The starting design is a helical minibinder of 74 residues, set against the bacterial ribonuclease VapC. All structures here, and every judgment of whether a change raises, lowers or preserves binding, are computed rather than measured.

Target sequence: MIVLDTHIWVWWVNDDPALAREKKELLRANLDAGLGVSMISCWEVAKLVEKRRLALTVLVEAWLDAARASPGVYLLPLKPRIAAASTQLPQPFHNDPADQVIVATARRWDCPLATDDERILHYPHVKLAWPR

Starting binder sequence: SEEEREELIRRAREYLRERGVDPAYVRLYVAVEEGKRSTRETLAEFAKKMGISKREVLHGYLEAQELVSELLSQ

This is the structural model for those sequences.
Amino acid sequence: MIVLDTHIWVWWVNDDPALAREKKELLRANLDAGLGVSMISCWEVAKLVEKRRLALTVLVEAWLDAARASPGVYLLPLKPRIAAASTQLPQPFHNDPADQVIVATARRWDCPLATDDERILHYPHVKLAWPR
Amino acid sequence: SEEEREELIRRAREYLRERGVDPAYVRLYVAVEEGKRSTRETLAEFAKKMGISKREVLHGYLEAQELVSELLSQ
């Protein structure tokens, strides 16, 4: 399974050119193993729309319902064990609660994380789906 | 307590059975919650033991997780 960060998930669902063709091909090749998305990413999408940093052609609730039902996409629960681990990540790690939860999810599952965030790409304590 | 844990497991198995989900997934749920192995490794081991695909186990695990969460919220 590959865990997607929030922006990778949005770009994947929307077939956005911001996600490079080679990365789309890698995610497509992994649909049978599954694409995991943290529940925190649903909240992040809603916040990005609220802050007008993400524009959708439909209401955010409708987008989230369609996106979580995408073939091969699985919403991963934010369990108490993952929530606790998100505050105990090996240091240094930047102070972004959503990134902390997403990284802790990928670590708990022991699955590669797909991200383009330079801070996470330089973090040595999470498996990456692709290099920086 | 161990008595409370056993009663919860029994209730969870019945709750899954009533909803057409294999009660064996309660054992997988417990193994993920209580085990020190990663979620991926725990699911892969269960898939191998049961002779079913990793994809089926992933789907069944997440369905069982949702149902157990519903039960615990009652």

The end of the binder's second helix and the following loop offer backbone hydrogen bonds to target R81 and R108. The third helix begins backbone to backbone with target R108 and W109. Binder L43, L58, Y61 and L62 gather around target W109, and the fourth helix also reaches target D32, Y74, P77 and K79. Each candidate is made from the template, meaning the best design so far.

The first candidate changes V to I at position 32, in the second helix, where the valine's backbone hydrogen-bonds to target R81 and R108. Following this change, predicted binding is reduced. The bond to R108 survives, but the one to R81 is lost. The extra methyl group may shift the helix end enough to misalign its backbone.

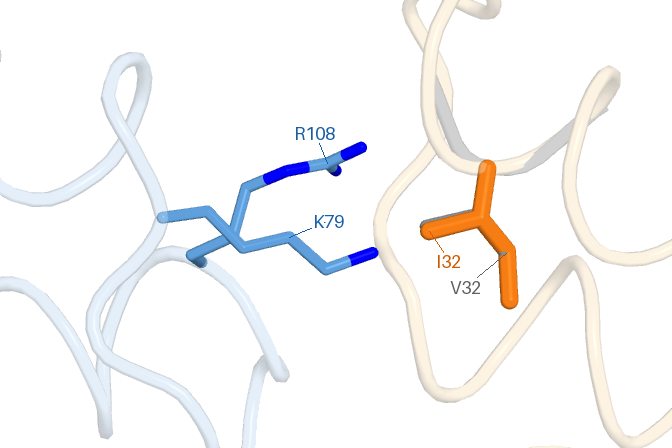
V to I at binder position 32 near target K79 and R108, with the old side chain gray, the new one orange and target residues blue. Throughout, dashed lines are the polar contacts of just the one model drawn; the discussion ignores those that don't recur across predictions.

The next candidate changes S to N at position 38, T to M at 39, R to Y at 55 and Y to W at 61. Binder S38 grazes target residues 108 to 110, and T39 bonds to target R108 and rests on W109. Binder R55 pairs with target D32, while Y61 contacts target K79 and W109. The annotation is that these changes make predicted binding far worse. No reliable pose emerges, so the lost charge at 55 is only one possible cause.

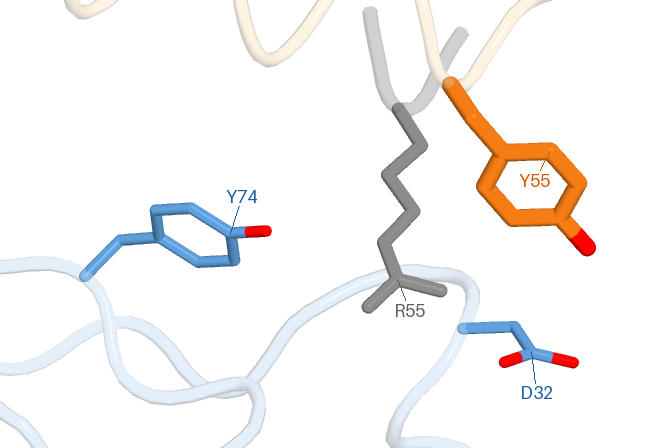
R to Y at binder position 55, with target D32 and Y74.

Another combination changes E to W at position 33, R to Y at 37, R to N at 55 and Q to A at 65. Binder E33 and Q65 both engage target K79, the R37 backbone bonds to target R108, and R55 forms a salt bridge with target D32. Once this variant is considered, binding is expected to fall far below the template's. Its placement is uncertain. Removing several polar partners together could explain the loss.

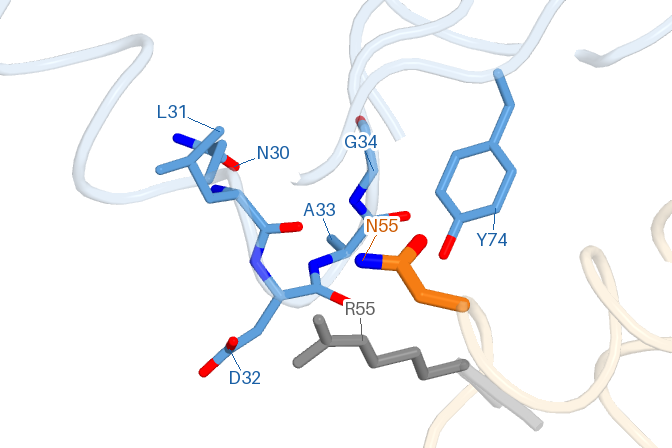
R to N at binder position 55, laid onto the template's pose, with target D32, A33 and Y74.

The changes now are K to M at position 36, L to A at 58, L to E at 62 and Q to M at 65. Binder K36 brushes target R81, both leucines lie against target Y74 and W109, and Q65 meets target P77 and K79. Put simply, this binder is predicted to stick far less tightly. The new contacts cannot be read with confidence. Shrinking one leucine and replacing the other with a charge plausibly spoils the cover over the aromatic patch, though neither change is tested alone.

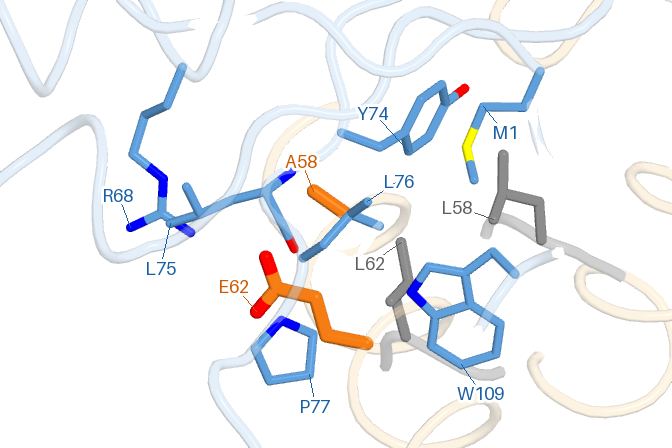
L to E at binder position 62 and L to A at 58, with target Y74, L76 and W109.

Next come R to V at position 40, H to V at 59, L to M at 62 and Q to V at 65. Binder R40, early in the third helix, bonds to target W109 and D110 and leans on C111. Binder H59 skims target Y74, L62 covers target Y74 and W109, and Q65 bonds to target K79. Following these changes, modelled binding is greatly reduced, and no dependable arrangement is found. Valine cannot reproduce the arginine's salt bridge or the glutamine's hydrogen bond, and either loss may contribute.

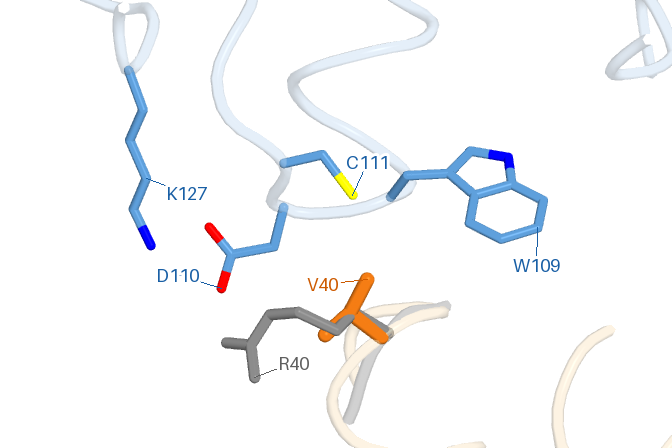
R to V at binder position 40, with target W109, D110, C111 and K127.

A single change, E to I at position 33, replaces a second-helix glutamate that lies against target K79, pairs with its charge and bonds to target R81 through the backbone. The note on this binder is that it is predicted to bind far worse. It has no trustworthy pose. The missing charge may matter, as may a branched side chain at a helix end that binds through its backbone.

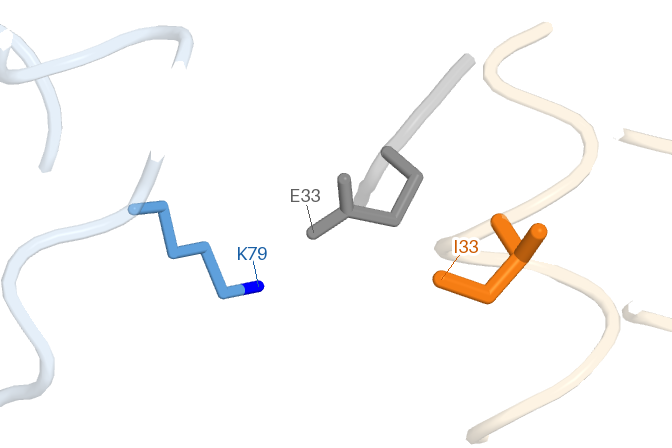
E to I at binder position 33, laid onto the template's pose, with target K79.

At the start of the third helix, a candidate changes T to I at position 39. The threonine shares a backbone hydrogen bond with target R108 and rests on W109. With this variant, binding is expected to increase relative to the template. Isoleucine keeps those contacts and also presses against R108. Trading a hydroxyl for more hydrocarbon probably suits a surface made of a tryptophan ring and an arginine's aliphatic stem. This candidate becomes the template.

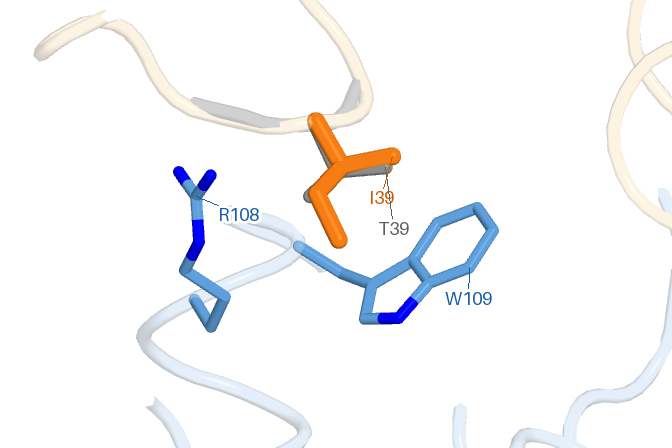
T to I at binder position 39, with target R108 and W109.

On that template come R to Y at position 37, I to W at 39, R to W at 40 and Q to E at 65. Binder R37, I39 and R40 hold the target stretch from R108 to C111, and Q65 touches target P77 and K79. In short, the binder is predicted to hold on far less tightly. No clear binding mode remains. Neighbouring tryptophans might crowd the close backbone pairing, but their effect cannot be separated from the rest.

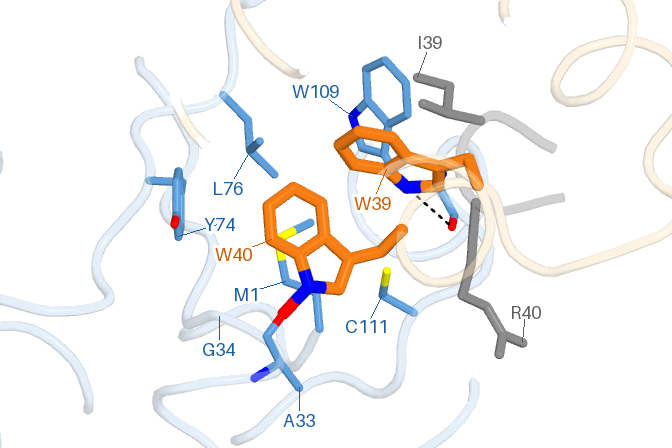
R to W at binder position 40 and I to W at 39, with target Y74, W109 and C111.

The following candidate changes E to Q at position 33, K to D at 36, S to V at 38 and I to F at 39. In the template, these residues respectively pair with target K79, graze R81, rest on D110, and lie against R108 and W109. After these changes, computed binding is sharply reduced. The complex is too uncertain to assign a cause, although the changes all cluster around the loop that supplies backbone hydrogen bonds.

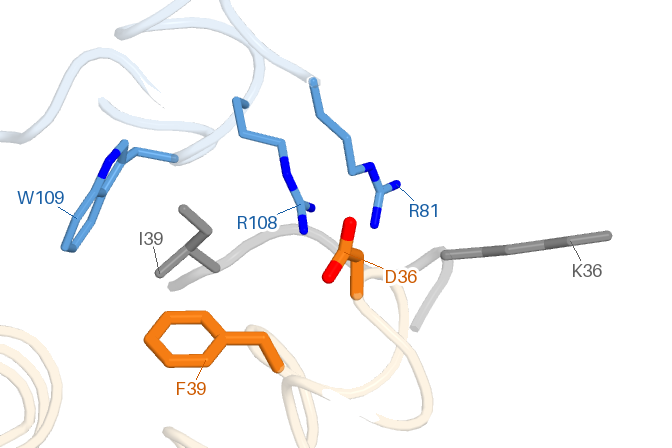
K to D at binder position 36 and I to F at 39, laid onto the template's pose, with target R81, R108 and W109.

Another set changes E to F at position 34, A to E at 44, Q to S at 65 and S to D at 69. Binder E34 only brushes target R81, A44 and S69 have no lasting contact, and Q65 touches target P77 and bonds to K79. The annotation here is better predicted binding. Binder S65 keeps the hydrogen bond while giving up P77, and D69 adds a salt bridge to the same lysine. Binder F34 stays peripheral, E44 stays unengaged, and L58 gains contact with target M1. The added charge pairing is a plausible reason, though no change is isolated. All four are carried into the new template.

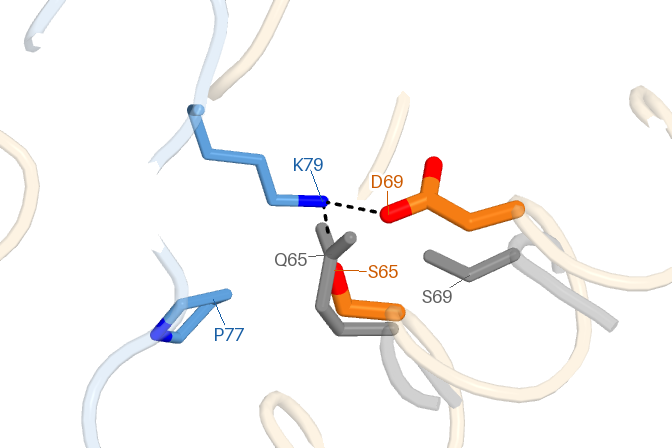
Q to S at binder position 65 and S to D at 69, with target P77 and K79.

The next change is R to K at position 40. The arginine bonds to the backbones of target W109 and D110, forms a salt bridge with D110, touches C111 and sits near K127. Once lysine is in place, binding is expected to decrease relative to the template. The W109 and C111 contacts persist, but the bonds to D110 disappear. Positive charge alone seems insufficient, probably because arginine's longer, forked end can reach both the side chain and the backbone of the aspartate.

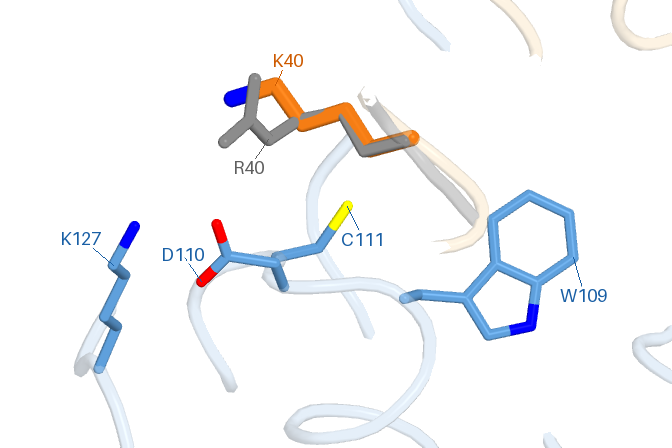
R to K at binder position 40, with target W109, D110, C111 and K127.

In the loop, R to K at position 37 replaces a residue whose backbone bonds to target R108. Put simply, the binder is predicted to stick about as before. Lysine keeps that bond, as suits a contact needing no particular side chain. The salt bridge from binder E33 to target K79 drops out without evident cost. The template keeps R37.

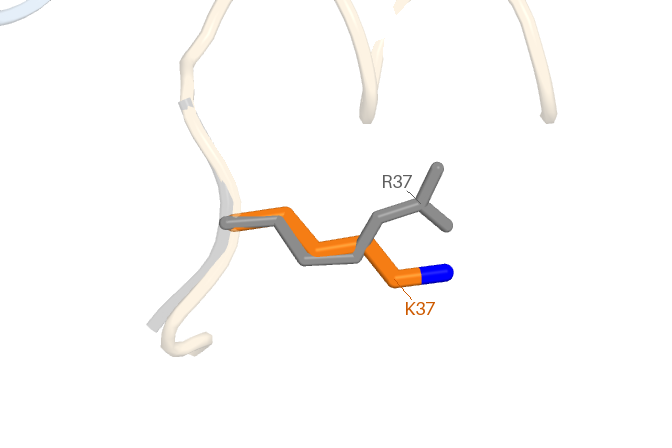
R to K at binder position 37, with no target residue close enough to be drawn.

A broader candidate changes V to R at position 32, K to E at 49, R to H at 55 and D to A at 69. The binder's V32 backbone bonds to target R81 and R108, K49 has no regular partner, and R55 and D69 pair with target D32 and K79 respectively. Following these changes, predicted binding is greatly reduced, with no credible pose. Removing salt-bridge partners and placing an arginine near the target's arginines could each be responsible.

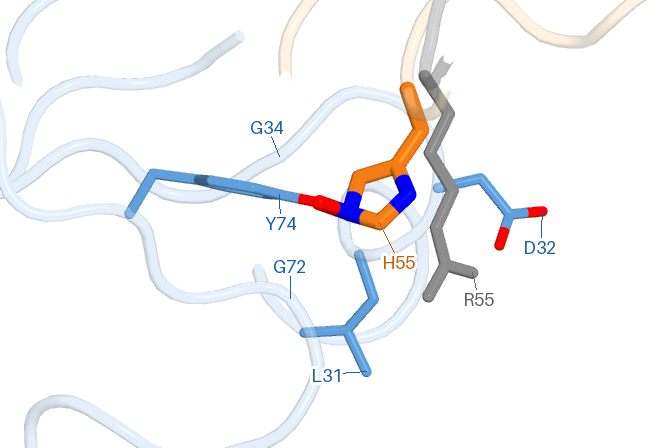
R to H at binder position 55, with target D32, G34 and Y74.

Back in the loop, S to M at position 38 replaces a serine resting on target D110. The entry for this binder reads worse predicted binding. Methionine touches target R108 as well as D110, while binder E33 loses its salt bridge to target K79. That bridge also vanishes harmlessly with lysine at 37, so the contacts do not fully explain the result. Serine often caps the start of a helix and may do so here.

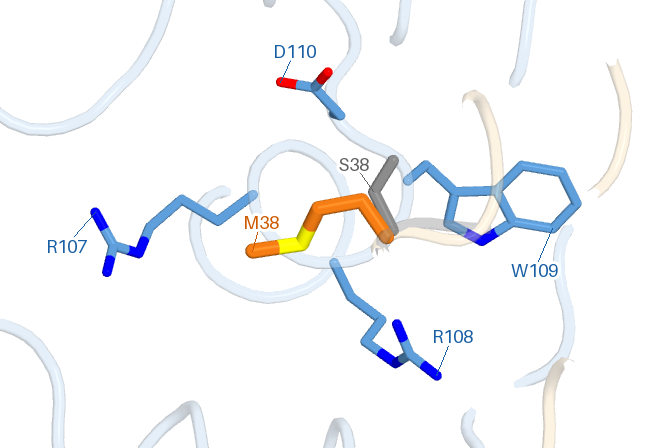
S to M at binder position 38, with target R107, R108, W109 and D110.

In the fourth helix, Y to L at position 61 replaces a ring lying against target W109. For this variant, binding is expected to drop far below the template's. The binder cannot be placed reliably. Leucine is hydrophobic too, which suggests that the tyrosine's reach, flat face or hydroxyl is what matters.

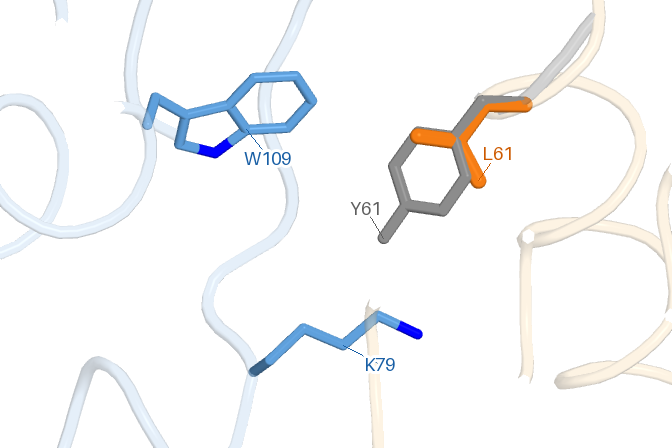
Y to L at binder position 61, with target K79 and W109.

The change V to L at position 26 falls in the second helix, at a residue with no sustained target contact. In plain terms, the binder is predicted to stick much as before. Leucine also stays clear of the target, which likely explains the tolerance. The template keeps V26.

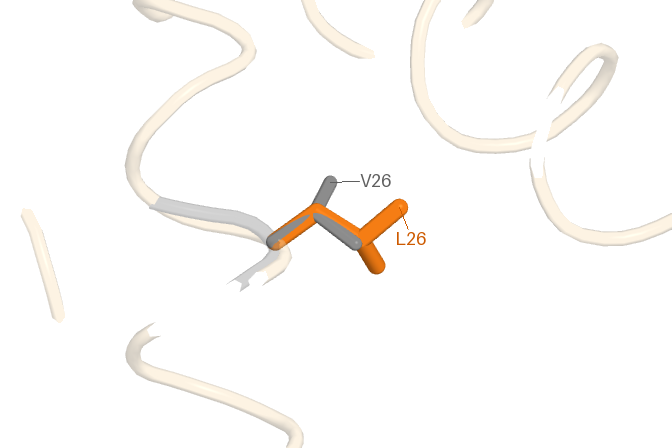
V to L at binder position 26, with no target residue close enough to be drawn.

Next is I to P at position 39, where isoleucine lies against target R108 and W109 and bonds to the R108 backbone. The annotation is far worse predicted binding. Proline keeps the packing but loses the hydrogen bond, consistent with its lack of an amide hydrogen. Binder V32 and G35 also release target R81, E33 loses its bridge to target K79, and binder K54 meets target A33. The whole binder appears to shift.

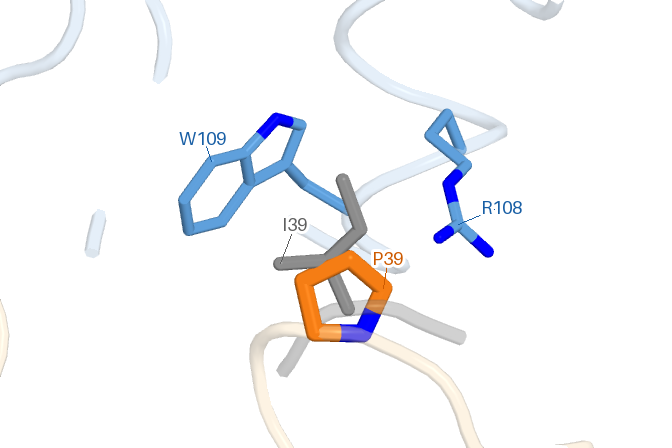
I to P at binder position 39, with target R108 and W109.

The change I to D at position 39 replaces the same isoleucine against target R108 and W109. Once aspartate is considered, binding is expected to decrease steeply relative to the template. No convincing pose is available, but burying a carboxylate against the tryptophan is probably costly, even with an arginine nearby.

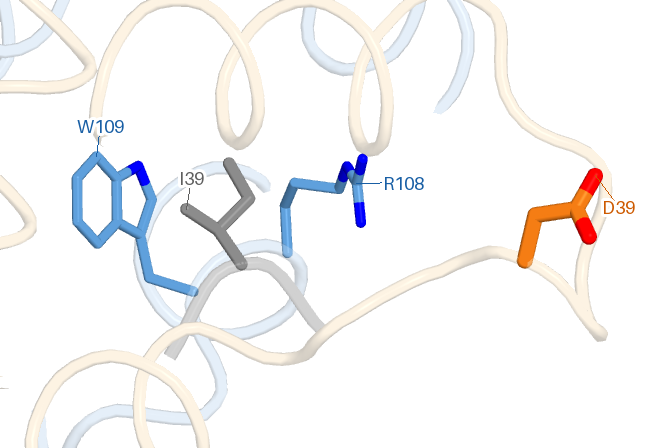
I to D at binder position 39, laid onto the template's pose, with target R108 and W109.

The best design overall carries T to I at position 39, together with E to F at 34, A to E at 44, Q to S at 65 and S to D at 69. It is predicted to bind far better than the start, and its modelled interface is confident.

Final binder sequence: SEEEREELIRRAREYLRERGVDPAYVRLYVAVEFGKRSIRETLEEFAKKMGISKREVLHGYLEASELVDELLSQ

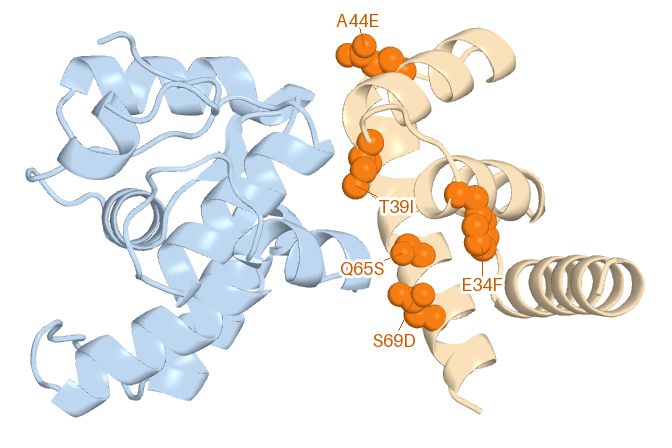
The whole final complex, with the target pale blue, the binder pale orange and side chains that differ from the start as orange spheres.

The predictions favor a binder built around target W109 and the adjoining backbone. Binder position 39 does best with a moderate hydrophobic side chain and a free backbone amide, as in isoleucine. Position 40 favors arginine over lysine for target D110, and 38 favors serine over methionine. Tyrosine at 61 and leucines at 43, 58 and 62 cover the target's aromatic patch, although the leucines are never tested singly.

Around that centre, the favored design keeps V32 and the nearby loop presenting their backbone to target R81 and R108. It surrounds target K79 with the acidic or polar E33, S65 and D69, and offers R55 to target D32. Conservative changes at binder positions 26 and 37 appear neutral. The predictions argue against proline or aspartate at 39, isoleucine at 32 or 33, and leucine at 61, and they consistently disfavor candidates that replace several established contact residues at once.